# Fitting a Minibinder to a Strand and Helix of Its Target

The binder covers a surface formed by a short strand, a helix and neighbouring residues of canine NADH dehydrogenase [ubiquinone] 1 alpha subcomplex assembly factor 3.

Target sequence: MDVTPIIYANQNVITGYGKGKFFINDNIYLGSHIIFPNKIISYLNLNISNLENIIELLDETLDIVLIGTGKDHIFLPNEVKDNFLKRGFNLEHMSTGAVCRTYNILLYEGRNVCAALISL

The minibinder has 67 residues, arranged as an N-terminal loop followed by three helices.

Starting sequence: DEIYPVMTEEELEELKRLIKEKAKEGNKDAVKLIYKILKAPGEEEFKAIYEEAKKELVKKGYIKKNQ

All structures and binding changes described here are computed predictions, not experimental observations. Each step edits the parent, meaning the best design so far, and is judged against it. Edits always refer to binder residues.

## Around the target's Arg101 and Tyr17

If we introduce Leu38Ala, should we expect the binder to improve?

No, expect a large decline, so the parent stays. In the binder's second helix, Leu38 rests against target Arg101 and Ile105, and its backbone hydrogen-bonds to Arg101. With alanine, the binder has no reliable predicted placement. The small methyl group probably leaves too much of leucine's space empty.

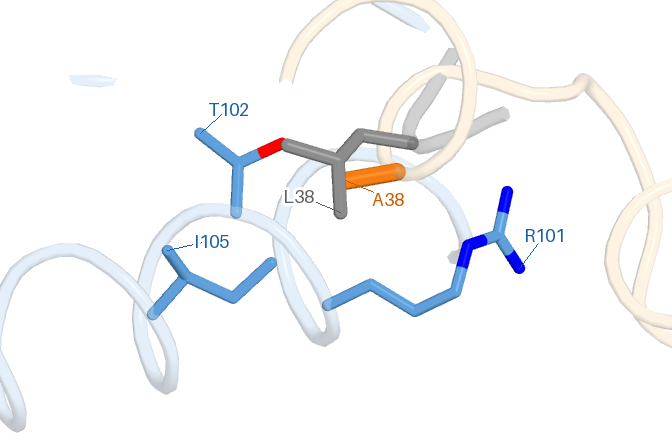
Leu38Ala beside target Arg101, Thr102 and Ile105, with the old side chain in gray, the new one in orange and target residues in blue. Throughout, dashed lines are the polar contacts of just the one model drawn; the text goes by what most predictions agree on, which may be fewer bonds.

Would swapping the parent for a variant with Glu2Gln, Glu43Gln and Phe46Leu improve predicted binding?

No, it is a major setback, and the edits are discarded. Binder Glu2 only skims the target, but in the third helix Glu43 hydrogen-bonds to target Tyr17 and forms a salt bridge with target Arg101, which binder Phe46 also touches. The variant's placement is uncertain. Losing a charge or an aromatic ring could matter, but the effects cannot be separated.

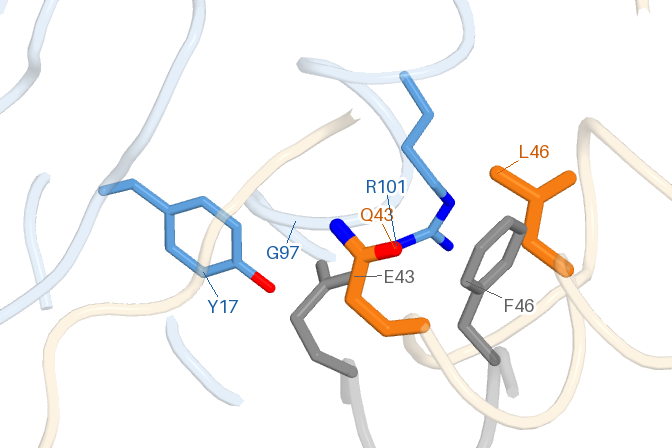
Glu43Gln and Phe46Leu near target Tyr17, Gly97 and Arg101.

Would passing over Tyr4Arg, Leu15Ala and Ala40Met together mean missing a better binder?

No, predicted binding falls sharply, and the parent stands. Two binder loop residues make backbone hydrogen bonds: Tyr4 with target Tyr17, which it also leans against, and Ala40 with target Arg101. Leu15, in the binder's first helix, grazes target Ile105. The variant cannot be placed with confidence, so its contacts do not reveal which edit does the harm.

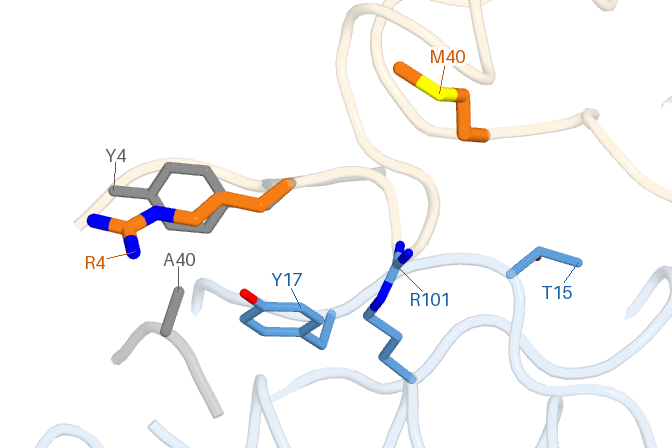
Tyr4Arg and Ala40Met near target Thr15, Tyr17 and Arg101.

## The binder's first helix and N-terminal tip

What is the net effect on binding when the parent receives Ile19His?

A net gain is predicted, and this variant becomes the parent. In the binder's first helix, Ile19 hardly reaches target Ile105 and Glu109. His19 sits against Glu109 and hydrogen-bonds to it. A polar ring that can donate a hydrogen bond likely suits this acidic neighbour better than a hydrocarbon does.

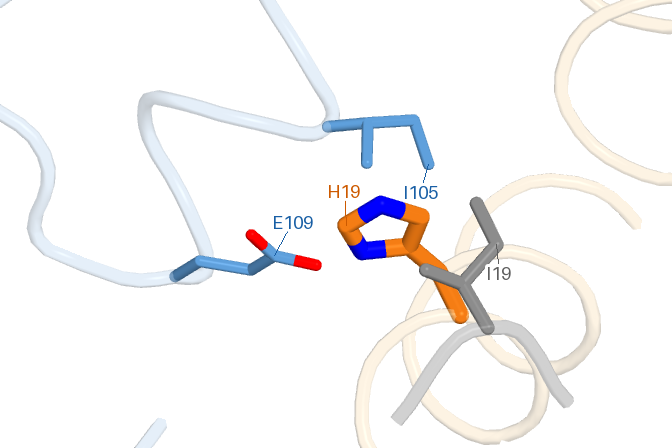
Ile19His beside target Ile105 and Glu109.

Is the Glu2Asn variant predicted to be the better binder?

No, it is predicted to be comparable, and Glu2 stays. Either residue at this loop position merely brushes target Tyr17, Gly18 and Lys19. Elsewhere, target Ile105 gains contact with binder Lys16 and His19 and loses it with binder Met7, without evident benefit.

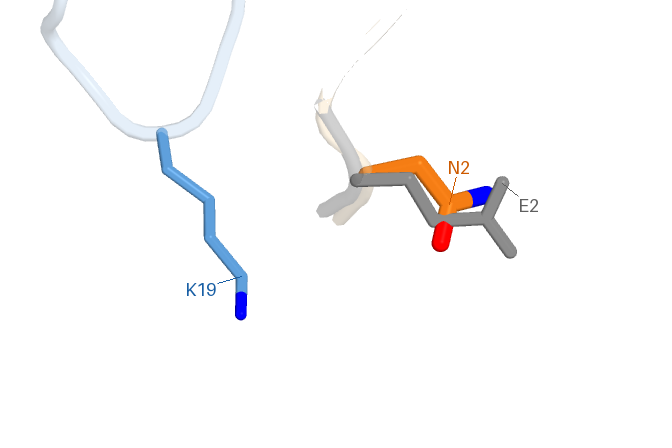
Glu2Asn near target Lys19.

Is the Lys16Leu variant expected to bind less well than the parent?

Yes, far less well, so lysine is retained. Lys16, in the binder's first helix, lies against target Tyr108. Leucine keeps that contact and reaches target Glu109, while binder His19 loses its packing against that glutamate. A positive, flexible side chain may be the better match beside an acidic residue.

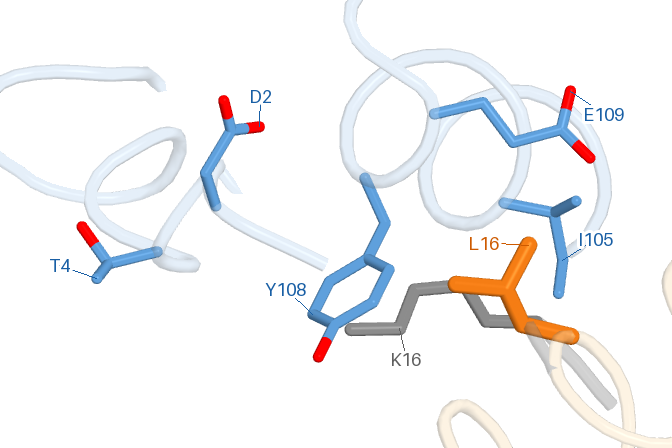
Lys16Leu with nearby target residues including Ile105, Tyr108 and Glu109.

If we introduce Leu12Tyr, should we expect stronger binding?

Yes, an improvement is expected, and the edit joins His19 in the parent. Before the edit, Leu12 in the binder's first helix contacts target Tyr108. Tyrosine lies against target Asn104 and Ile105 instead, and its broad ring plausibly covers this partly polar patch well. Binder His19 also gains contact with Ile105, while binder Ile3 loses touch with target Gly18.

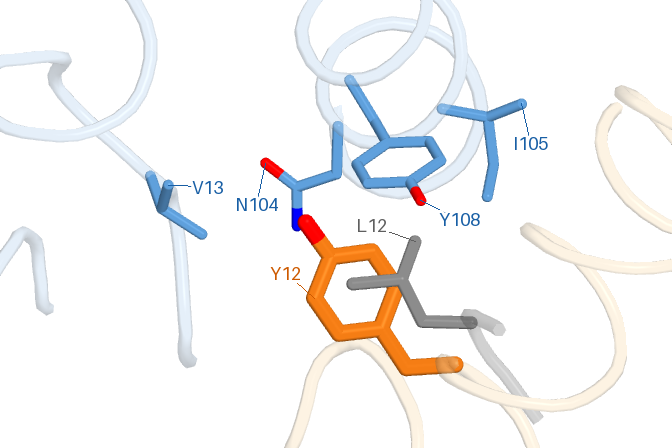
Leu12Tyr among target Val13, Asn104, Ile105 and Tyr108.

## The rim of the interface and the target helix

Would replacing the parent with a variant carrying Ile3Val, Tyr35Arg and Glu43Pro improve predicted binding?

Yes, it is an improvement, and all three edits are carried forward. Binder Val3 preserves the loop's contacts with target Lys19 and Phe23. In the second helix, binder Tyr35 only grazes target Leu106, whereas Arg35 forms a salt bridge with target Glu92, albeit near the target's positively charged Arg111. Binder Pro43 gives up the hydrogen bond to target Tyr17 and the salt bridge to target Arg101, so both seem dispensable here. No single edit can take the credit.

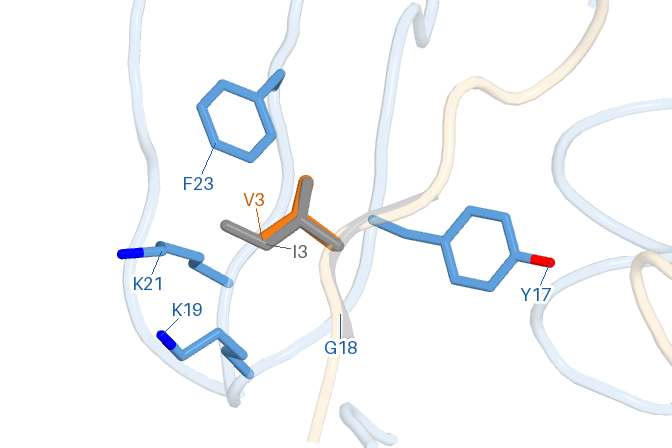
Ile3Val near target Tyr17, Gly18, Lys19, Lys21 and Phe23.

Would skipping the combination of Lys16Leu, Ala23Arg and Arg35Met cost us a better binder?

No, predicted binding declines, and the parent is unchanged. Binder Leu16 touches target Ile105 as well as Tyr108, and binder Arg23 just reaches target Glu109 from a first-helix position with no steady contact before. Binder Met35 loses the salt bridge to target Glu92. Binder Lys20 also loses a backbone hydrogen bond to Glu109, and binder Val6 its contact with target Tyr17. Lys16Leu is a plausible cause, given its earlier result alone.

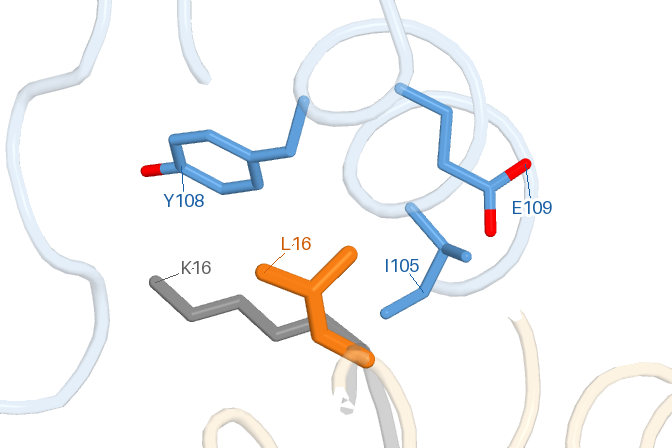
Lys16Leu beside target Ile105, Tyr108 and Glu109.

What does Tyr12His do to binding overall?

A net loss is predicted, so tyrosine stays. The smaller, more polar ring scarcely reaches target Asn104 and Ile105, suggesting that it covers the patch less well. A new hydrogen bond between the backbones of binder Glu2 and target Lys19 does not make up the difference.

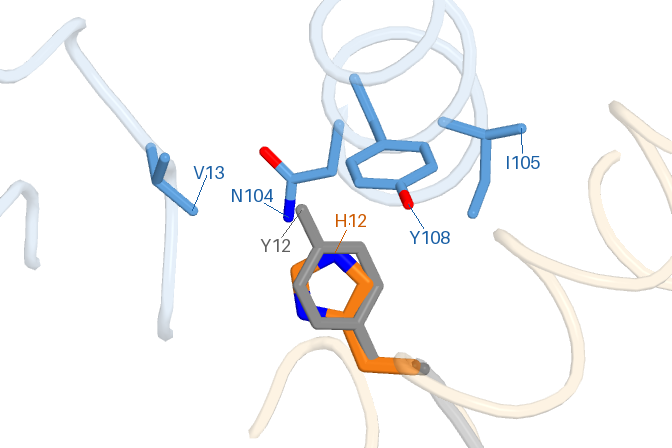
Tyr12His among target Val13, Asn104, Ile105 and Tyr108.

## Between the target's strand and helix

Is a variant with Pro5Ile, Val6Ile and Lys39Arg predicted to be the better binder?

No, it is predicted to be much worse and is set aside. Binder position 5 remains marginal to the target strand. Like Val6, binder Ile6 pairs its backbone with target Thr15 and nestles against target residues Ile14 through Tyr17, Cys100 and Arg101. In the second helix, binder Arg39 keeps lysine's salt bridge to target Glu92 and contact with target Met94. These nearly unchanged contacts do not explain the loss, though crowding or a looser loop without proline might.

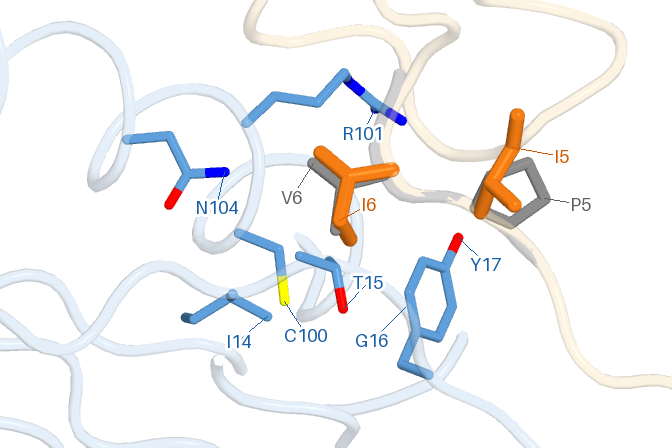
Val6Ile and Pro5Ile near target Ile14 through Tyr17, Cys100, Arg101 and Asn104.

Would trading the parent for a variant with Glu2Gln, Val6Ile and Leu38Val improve modelled binding?

No, it is a large setback, and none of the edits is kept. Binder Gln2 remains peripheral, while binder Ile6 loses target Gly16 and Cys100 and picks up Asn104. Binder Val38 retains leucine's contacts with target Arg101, Thr102 and Ile105. Further away, binder Lys20 gains contact with target Tyr108, but binder His19 and Lys20 lose their hydrogen bonds to target Glu109, and binder Arg35 loses its salt bridge. The altered shapes may shift how the whole binder sits.

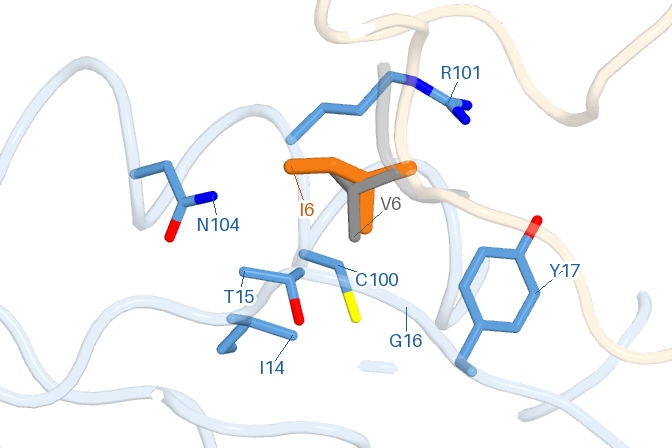
Val6Ile among target Ile14 through Tyr17, Cys100, Arg101 and Asn104.

## Beside the target's Tyr108

Is Lys16Leu alone expected to weaken binding relative to the present parent?

Yes, greatly, and lysine again stays. Both side chains touch target Tyr108, so the local contacts offer no explanation. The salt bridge between binder Arg35 and target Glu92 disappears, hinting at an effect beyond the edited site.

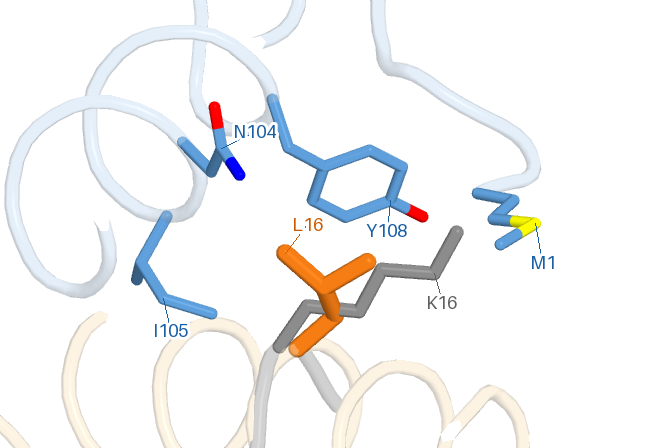
Lys16Leu near target Met1, Asn104, Ile105 and Tyr108.

If we make Tyr12Ile, should we expect an improvement?

No, expect a steep decline, leaving the parent in place. Isoleucine contacts target Tyr108 rather than Asn104 and Ile105, much as leucine does before the switch to tyrosine. Binder Lys20 also loses its backbone hydrogen bond to target Glu109. A branched aliphatic chain seems a poor substitute for the large ring.

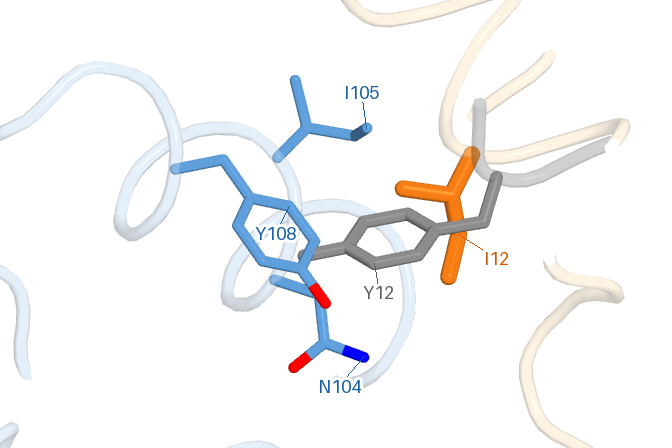
Tyr12Ile beside target Asn104, Ile105 and Tyr108.

## Near the target's Glu92 and Lys19

Would leaving out Arg35Met mean missing a better binder?

No, predicted binding is about the same, and arginine remains. Methionine gives up the salt bridge to target Glu92 and only brushes target Thr102, while binder Asp1 gains contact with target Lys19. The lost attraction may be offset by relief from repulsion near target Arg111.

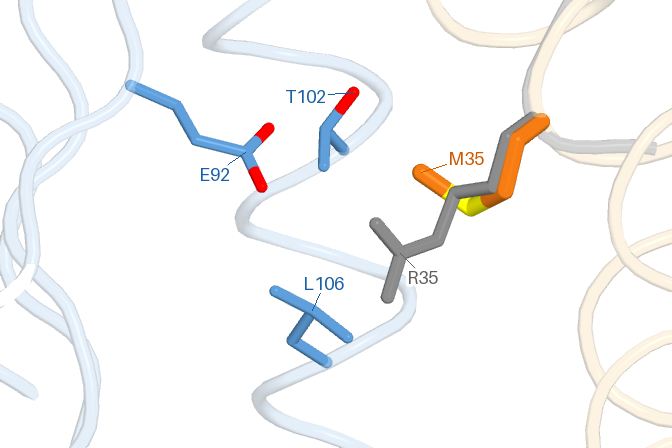
Arg35Met near target Glu92, Thr102 and Leu106.

What is the net effect of Glu2Asp on binding?

No meaningful change is predicted, so the parent is retained. Like glutamate, the shorter aspartate makes only glancing contact with target Tyr17, Gly18 and Lys19, which likely explains why length matters little here.

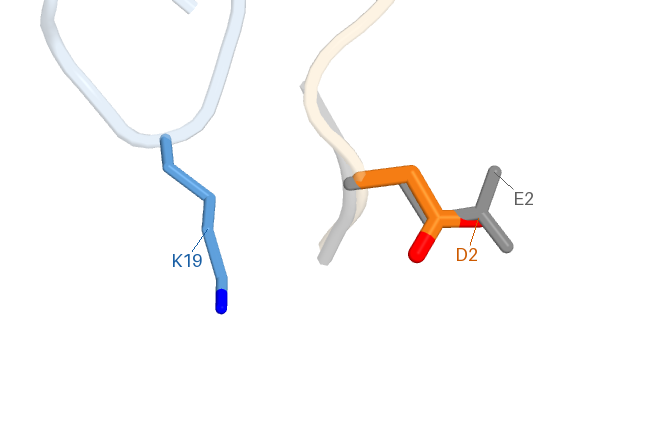
Glu2Asp near target Lys19.

## The whole interface

The best design overall carries Ile3Val, Leu12Tyr, Ile19His, Tyr35Arg and Glu43Pro. It is predicted to bind far better than the starting design, and its interface is modelled with confidence.

Final sequence: DEVYPVMTEEEYEELKRLHKEKAKEGNKDAVKLIRKILKAPGPEEFKAIYEEAKKELVKKGYIKKNQ

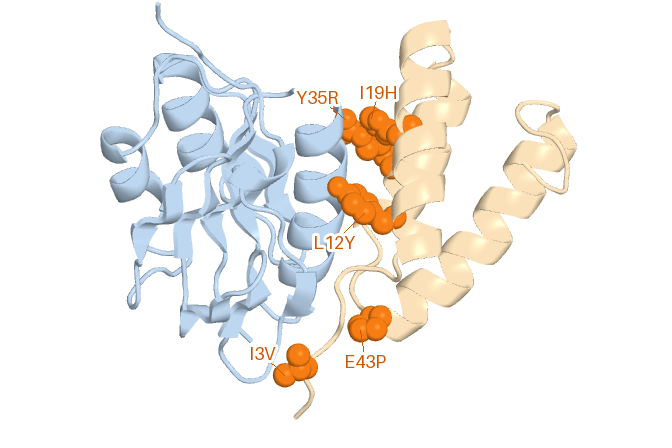
The final complex, with the target in pale blue, the binder in pale orange and side chains that differ from the start as orange spheres.

Along the target helix, the predictions favor a binder with a large aromatic Tyr12 against Asn104 and Ile105, Lys16 beside Tyr108, a hydrogen-bonding His19 at Glu109, and a bulky hydrophobic Leu38 against Arg101 and Ile105.

The favored design also pairs the backbones of its Tyr4 and Val6 with the target strand and sets its hydrophobic Val3 against target Phe23. Binder Met7, Ala40 and Phe46 surround target Arg101, and binder Lys39 meets target Glu92, although none of these positions is tested alone.

The predictions tolerate asparagine or aspartate at binder position 2 and methionine at 35, so a salt bridge need not bring a gain. They argue against histidine or aliphatic replacements at 12, leucine at 16 and alanine at 38. Isoleucine at 6 also warrants caution, since both combinations containing it are predicted to bind much less well.